# Nanobody variants against a YlxR domain-containing protein

The target was a YlxR domain-containing protein. Its site lay mainly along a helix near the C-terminus, with the following loop and part of an earlier helix alongside.

Target sequence: MKQKKTPMRKSLVSNEQFPKKDLLRIAYNKEGEISIDPSGKAHGRGAYIAILNKEAREAKKKRVFDRAFQTKIADEFYDELITYVEHLVARRELESATYSADLAPDYD

Starting nanobody (VHH): QLQLVESGGGLVQAGGSLRLSCTASGSAYVMGWFRQGPGKEREFVAYILVVIGEIYYADSVKGRFTISRDNAKNTLYLQMNSLKSEDTAVYYCAAVPSNPNPSVVWGKGTRVTVSS

Co-folded model of the target and the binder:
């Protein structure tokens, strides 16, 4: 039996573990800038949330990044995050709407 | 309820070009094109993440088809070049609405016939 090792990370919102591919990284750099980091390569401290609409909304409601990064995070960032996650969830819905054939992403 | 209206289908000779349009009645997070050829299952052609701008193509159309959007007209386009007989299909516009309804919405389709 072949077993793939998938890196696991905890969601800052739920404290549950998810495969890293199902998580979105939020980065907070030493200049005090917060950013959405889908590549995982942004410098700074990282925190993860699951790519679920409820997770992004709960993150704002509980202000999880304010606590994690020990600073006030603007409402505008949380609203941007909710919209971004909504797009990622919608992409997953569209990709799953076909018969179950393989869909190859465009890596170029 | 989001509505999608396709247009631009028709009869075209192999090697030719055709542009499909899909006008949406409201906002969507994702819009794309699927097609169903004779005796085949519906298959993915291309989609775009509307605000983010990321674009994906099926391997069978990459390099020949181009998806684009006119935000002011709320219209999705599919430019189809170097058409082949195997591109003959009913082409469907699909979208996922911007509201918290994650279900895919489909248009009625527009027929493309590529003659040899």
């Amino acid at each position: 039996m072949k077993q793939k090792k998938t890196p696991m990370r905890k969601s800052l919102v739920s404290n549950e573990q998810f495969p890293k591919k199902d998580l979105l990284r939020i980065a907070y750099n030493k200049e005090g800038e917060i950013s959405i980091d889908p590549s995982g390569k942004a410098h700074g401290r990282g925190a993860y949330i699951a790519i679920l609409n409820k997770e992004a909304r709960e993150a704002k409601k509980k202000r999880v990044f304010d606590r994690a990064f020990q600073t006030k995070i603007a409402d505008e960032f949380y609203d941007e995050l909710i919209t971004y996650v909504e797009h990622l969830v919608a992409r997953r819905e569209l990709e799953s709407a076909t018969y179950s054939a393989d869909l190859a992403p465009d890596y170029d | 309820q989001l509505q999608l209206v396709e247009s631009g289908g028709g009869l075209v000779q192999a090697g030719g070009s055709l542009r499909l349009s899909c006008t949406a009645s409201g906002s969507a997070y994702v819009m794309g094109w699927f097609r169903q050829g004779p005796g085949k299952e519906r298959e993915f052609v291309a989609y775009i993440l509307v605000v983010i701008g990321e674009i994906y193509y099926a391997d069978s159309v990459k390099g020949r088809f181009t998806i684009s959007r006119d935000n002011a007209k709320n219209t999705l386009y599919l430019q189809m070049n170097s058409l082949k007989s195997e591109d003959t299909a009913v082409y469907y516009c699909a979208a996922v609405p911007s509201n918290p309804n994650p279900s895919v919405v489909w248009g009625k389709g527009t027929r493309v016939t590529v003659s040899s």

All structures and binding effects here were computed, not measured. Residues are numbered sequentially along each chain, without an antibody numbering scheme, and every replacement was in the binder.

## 1. Leu49Thr + Asn99Gly

The starting binder could not be placed reliably, so the contacts of Leu49 and Asn99 were unknown. The predicted verdict on binding: greatly improved, making this the working design. Thr49 grazed target Arg91, and Gly99 target Glu86. Smaller residues may have relieved crowding, but neither could be credited alone.

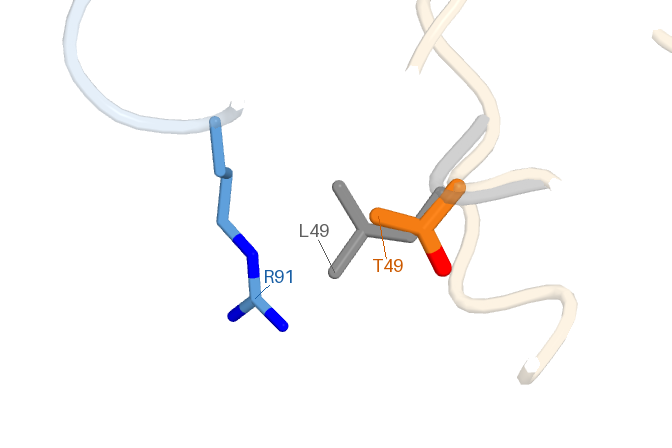
Leu49Thr near target Arg91, with the old binder laid onto the new pose (old side chain gray, new orange, target blue). Here and below, any dashes link polar atoms that lie close in one sampled model; the text goes by what most predictions agree on, which may be fewer bonds.

## 2. Tyr29Asn + Pro100Asn

Tyr29 hydrogen-bonded to target Glu86 and lay against Glu86, His87 and Ala90, while the Pro100 backbone bonded to target Asn53. Calculations indicated that the pair disfavored complex formation, and it was dropped. Asn29 only brushed target Glu86 and Ala90, and Asn100 met target Lys54 and Arg57 instead. The new contacts apparently could not repay those lost.

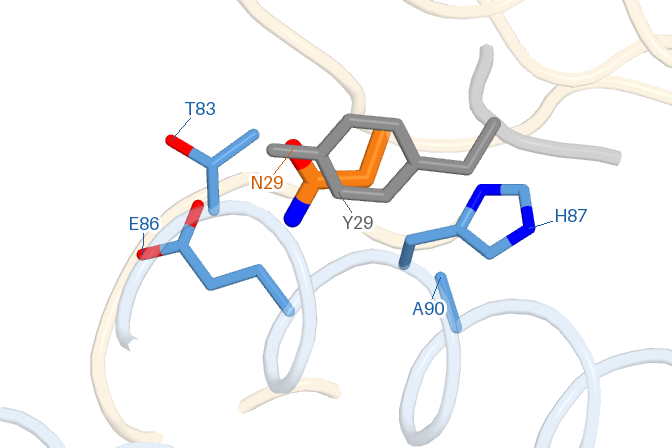
Tyr29Asn beside target Glu86, His87 and Ala90.

## 3. Met31Ile + Val51Leu

Met31 lightly touched target Leu94, and Val51 target His87. The predicted call was little change in binding, so the working design stood. Ile31 kept its faint contact and Leu51 had no steady one, consistent with conservative changes at the interface's edge.

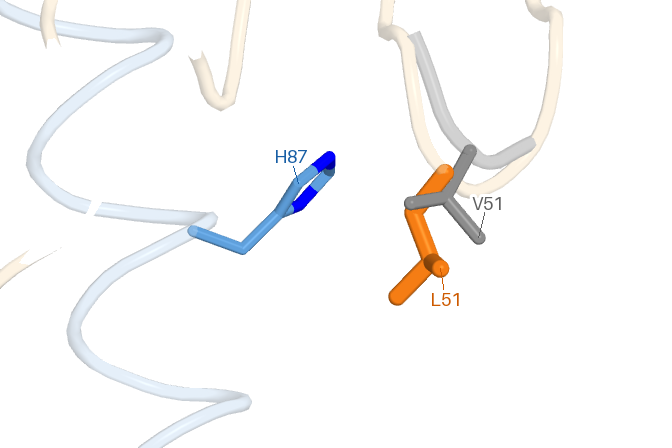
Val51Leu near target His87.

## 4. Tyr29Arg + Val96Ile

Tyr29 engaged target Glu86, His87 and Ala90, and Val96 rested on target Ala90 and Leu94. Relative to the working design, predicted binding deteriorated sharply. The variant had no reliable pose and was discarded. Arginine could in principle pair with glutamate, but may have been a poor substitute for the ring's flat surface.

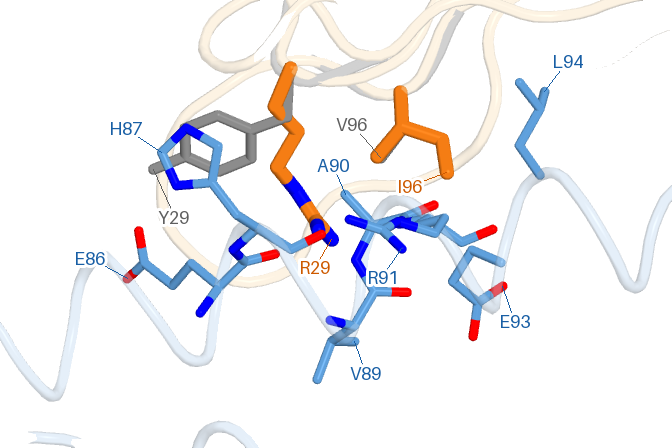
Tyr29Arg + Val96Ile laid onto the earlier pose, near target Glu86, His87, Ala90 and Leu94.

## 5. Tyr29Met + Val96Trp

The same two binder residues, which shared target Ala90, were replaced again. The result was a much looser predicted binder than the working design and was not kept. It could not be placed with confidence. Methionine lacks tyrosine's hydroxyl, and tryptophan may have been too bulky against the helix.

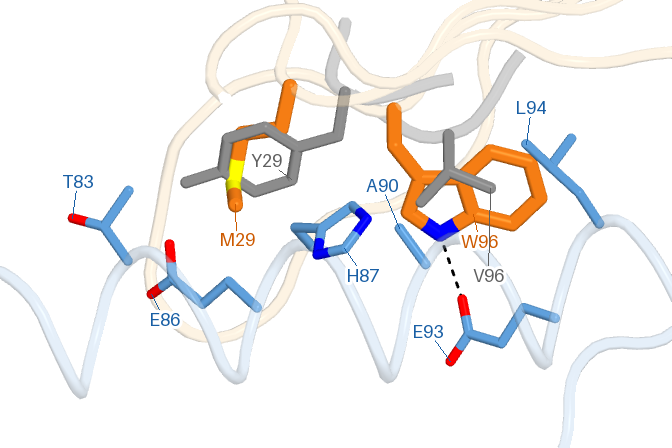
Tyr29Met + Val96Trp near target Glu86, His87, Ala90 and Leu94.

## 6. Gly32Tyr + Thr49Pro

Gly32 skimmed target Leu94, and Thr49 target Arg91. The computed verdict on binding: greatly worsened, and the pair was dropped. No dependable pose emerged. Tyrosine may have lacked room, or proline may have distorted the binder's backbone.

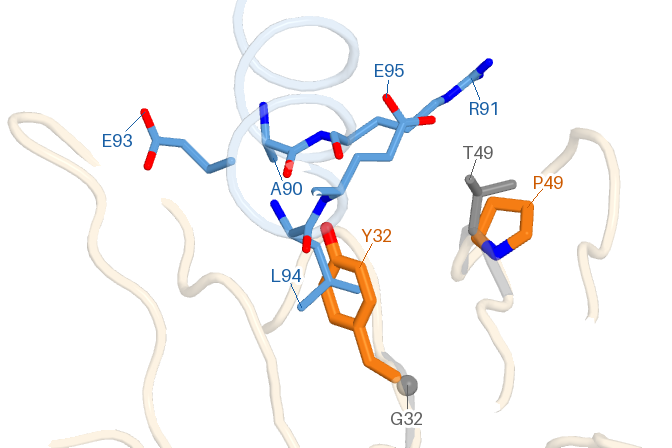
Gly32Tyr + Thr49Pro laid onto the earlier pose, near target Arg91 and Leu94.

## 7. Tyr47Lys + Ala95Leu

Tyr47 covered target Arg91, Leu94 and Glu95, hydrogen-bonding to the last, while binder Ala95 just reached target Leu94. Calculations indicated that the pair strongly disfavored complex formation, so it was set aside. The pose became uncertain, plausibly through lost aromatic packing or crowding by leucine.

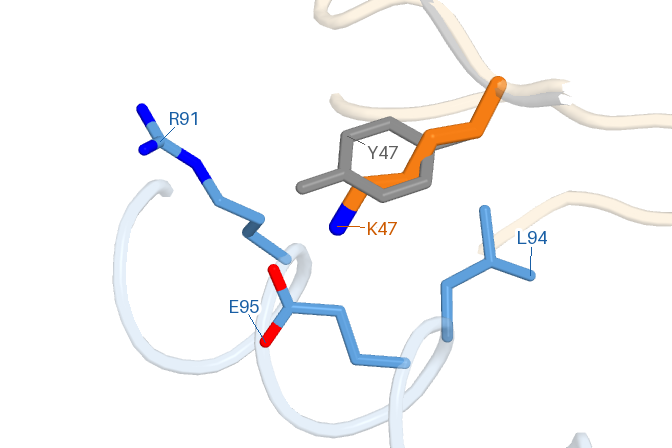
Tyr47Lys laid onto the earlier pose, near target Arg91, Leu94 and Glu95.

## 8. Asn101Asp + Pro102Val

Asn101 had no stable target contact, whereas Pro102 sat against target Val89 and Glu93. The predicted call was much reduced binding, and the working design stood. Asp101 remained unengaged and Val102 kept proline's partners, but binder Pro100 lost its bond to target Asn53. Proline's rigidity may have shaped this loop, though the added negative charge could also have hurt.

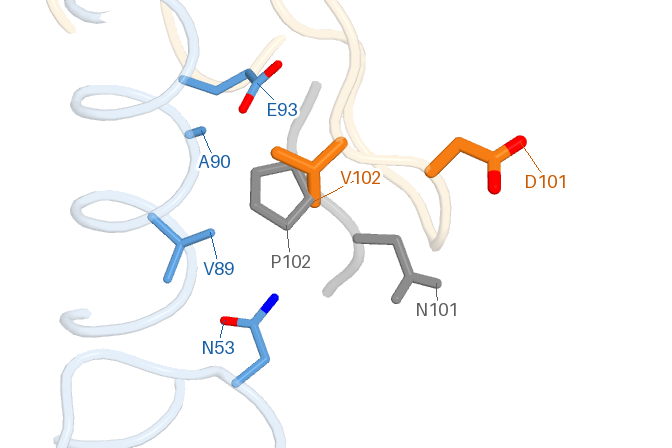
Asn101Asp + Pro102Val near target Asn53, Val89 and Glu93.

## 9. Val30Glu + Gly99Lys

Val30 pressed against target Ala90 and Leu94, and Gly99 grazed target Glu86. Against the working design, modelled binding deteriorated steeply. The variant lacked a credible pose and was discarded. A charge on that nonpolar patch was probably costly, and position 99 may have needed glycine's small size or flexibility.

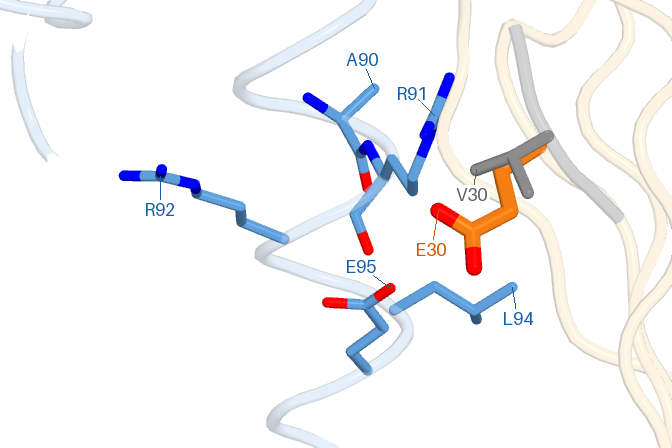
Val30Glu laid onto the earlier pose, near target Ala90, Arg91 and Leu94.

## 10. Ile52Phe + Pro102Val

Ile52 made no lasting contact, and Pro102 rested on target Val89 and Glu93. This pair gave a looser predicted binder and was not kept. Phe52 reached target Thr83, Tyr84 and His87, and Val102 retained proline's packing. However, the pose shifted and the hydrogen bonds to target Glu86 and Asn53 disappeared, probably outweighing the gain.

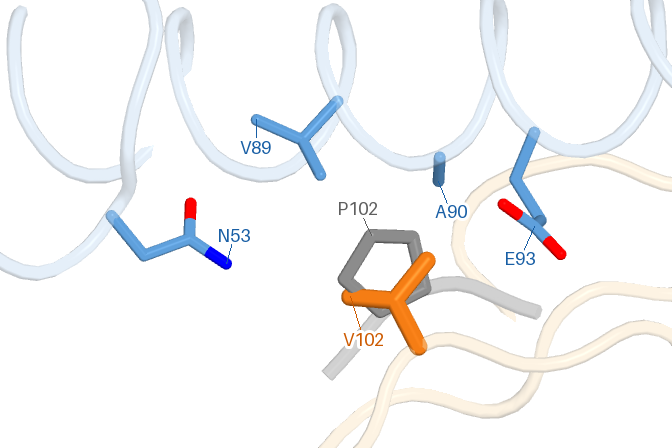
Pro102Val near target Asn53, Val89 and Glu93.

## 11. Glu54Met + Val96Thr

Glu54 formed a salt bridge with target Arg91, and Val96 lay on target Ala90 and Leu94. The predicted verdict on binding: far worse, so the pair was dropped. Met54 found no steady partner, while Thr96 kept valine's contacts. The lost charge pair, a hydroxyl against nonpolar surface, or both could have been responsible.

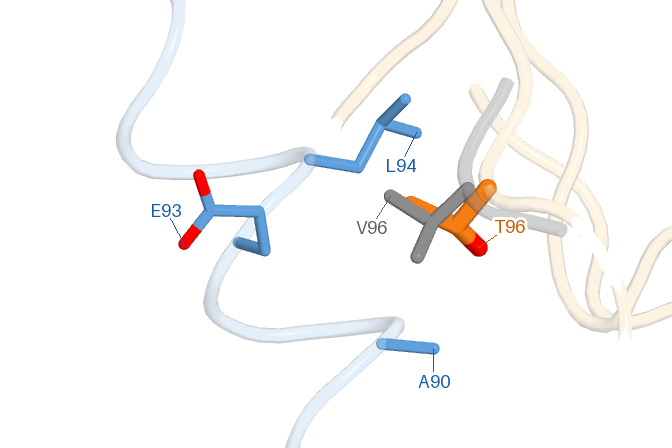
Val96Thr beside target Ala90, Glu93 and Leu94.

## 12. Tyr47Ile + Thr49Ser

Tyr47 spanned target Arg91, Leu94 and Glu95, and Thr49 brushed the same arginine. Calculations indicated that the pair strongly disfavored complex formation, and it was set aside. No trustworthy pose remained. As in step 7, losing tyrosine's ring and hydroxyl was a likely cause, though neither step isolated it.

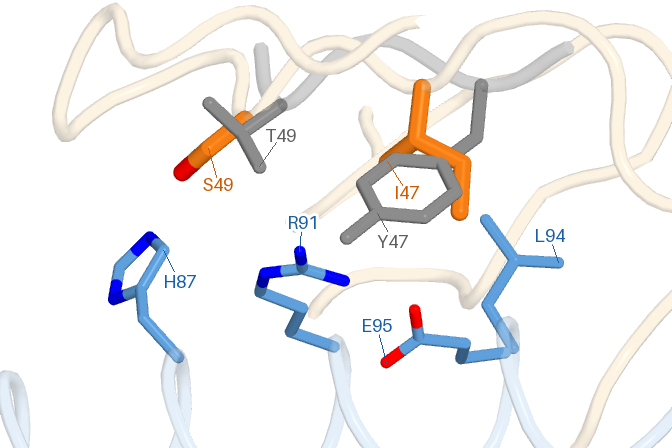
Tyr47Ile + Thr49Ser near target His87, Arg91, Leu94 and Glu95.

## 13. Val51Leu + Pro100Gly

Val51 skimmed target His87, and the Pro100 backbone bonded to target Asn53. The predicted call was reduced binding, and the working design stood. Neither new residue held a contact, and binder Pro102 came away from target Glu93. Since Val51Leu was tolerated in step 3, a loop loosened by glycine seemed the likelier cause.

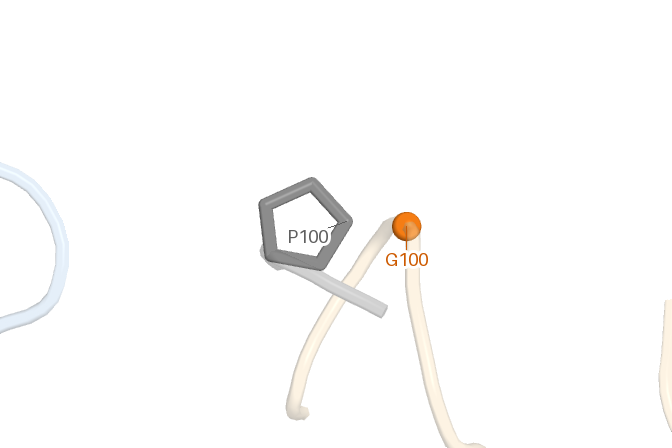
Pro100Gly, with the old binder laid onto the new pose and no target residue close enough to draw.

## 14. Ile52Tyr + Ser103Arg

Neither Ile52 nor Ser103 touched the target consistently. Relative to the working design, predicted binding improved, and both replacements were carried forward. Tyr52 settled against target Tyr84 and His87, while Arg103 had no steady partner. Binder Thr49 now packed against target His87 and Arg91, and binder Glu54 gained a hydrogen bond to that histidine. The contacts pointed to tyrosine extending the interface, although arginine's charge might have helped indirectly.

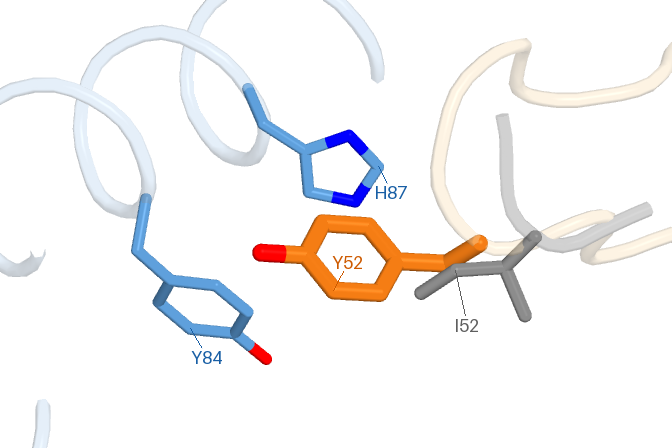
Ile52Tyr beside target Tyr84 and His87.

## 15. Val51Leu + Ser98Val

In the new working design, neither Val51 nor Ser98 had a stable target contact. This pair gave a tighter predicted binder, which became the working design. Leu51 only grazed target Thr83 and Val98 remained unengaged, so the contacts did not explain the gain.

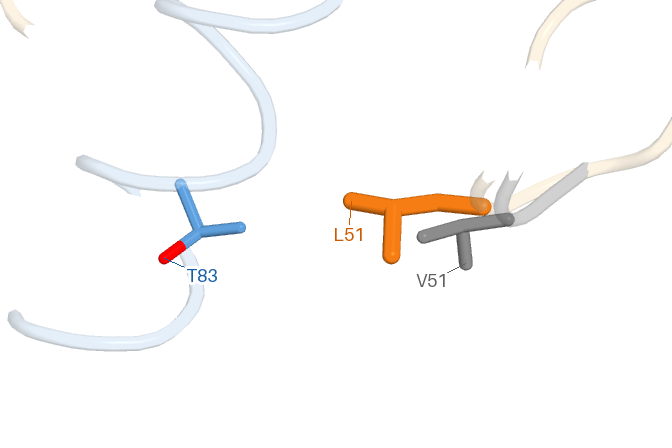
Val51Leu near target Thr83.

## 16. Leu51Phe + Pro102Ala

Leu51 lightly touched target Thr83, and Pro102 sat against target Val89 and Glu93. The computed verdict on binding: greatly worsened, and the pair was dropped. Phe51 held no contact, Ala102 merely brushed target Glu93, and the bond to target Asn53 vanished. That bond was lost whenever Pro102 was replaced, suggesting that proline held the loop in position.

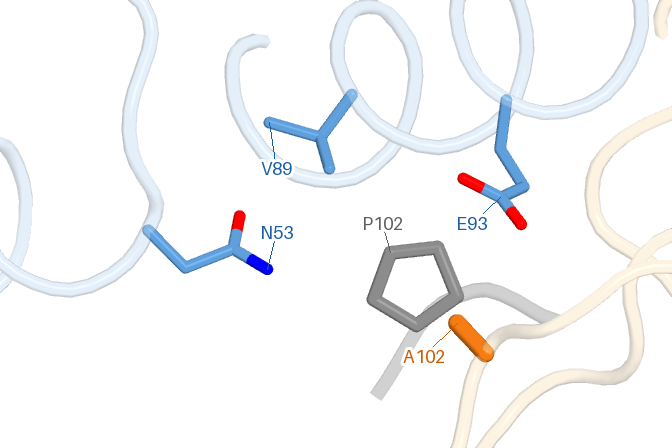
Pro102Ala near target Asn53, Val89 and Glu93.

## The resulting design and what the target wanted

The step 15 variant ranked highest, far above the start, and had a confidently predicted interface. It carried Leu49Thr + Val51Leu + Ile52Tyr + Ser98Val + Asn99Gly + Ser103Arg.

Final sequence: QLQLVESGGGLVQAGGSLRLSCTASGSAYVMGWFRQGPGKEREFVAYITVLYGEIYYADSVKGRFTISRDNAKNTLYLQMNSLKSEDTAVYYCAAVPVGPNPRVVWGKGTRVTVSS

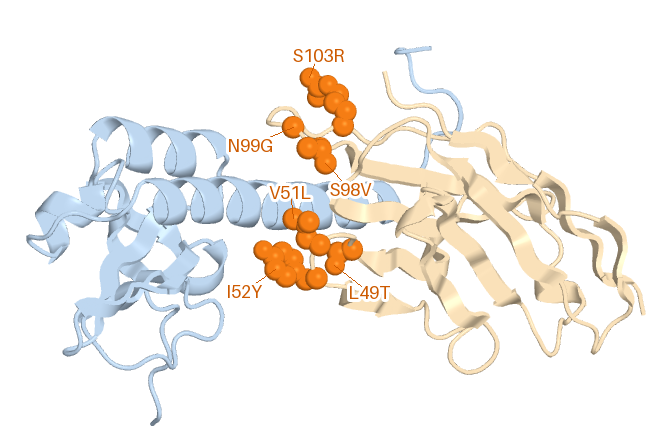
The final complex, with the target pale blue, the binder pale orange and side chains differing from the start as orange spheres.

The predictions favored nonpolar cover for the target helix. Compact binder Val30 and Val96 lay on target Ala90 and Leu94, while binder Phe34, Phe44, Val104 and Trp106, never varied, covered the target between Glu93 and Thr98.

Around this core, they favored tyrosines and matched polar groups: binder Tyr29 at target Glu86, Tyr47 at target Glu95, Tyr52 at target Tyr84 and His87, and acidic Glu54 at target Arg91. The best designs also kept small binder residues, Thr49 and Gly99, and the rigid Pro100 and Pro102.

Because replacements came in pairs, individual preferences remained inferences. On that basis, the predictions argued against removing binder Tyr29, Tyr47, either loop proline or the salt bridge, and against placing polar or bulkier side chains at binder positions 30 and 96.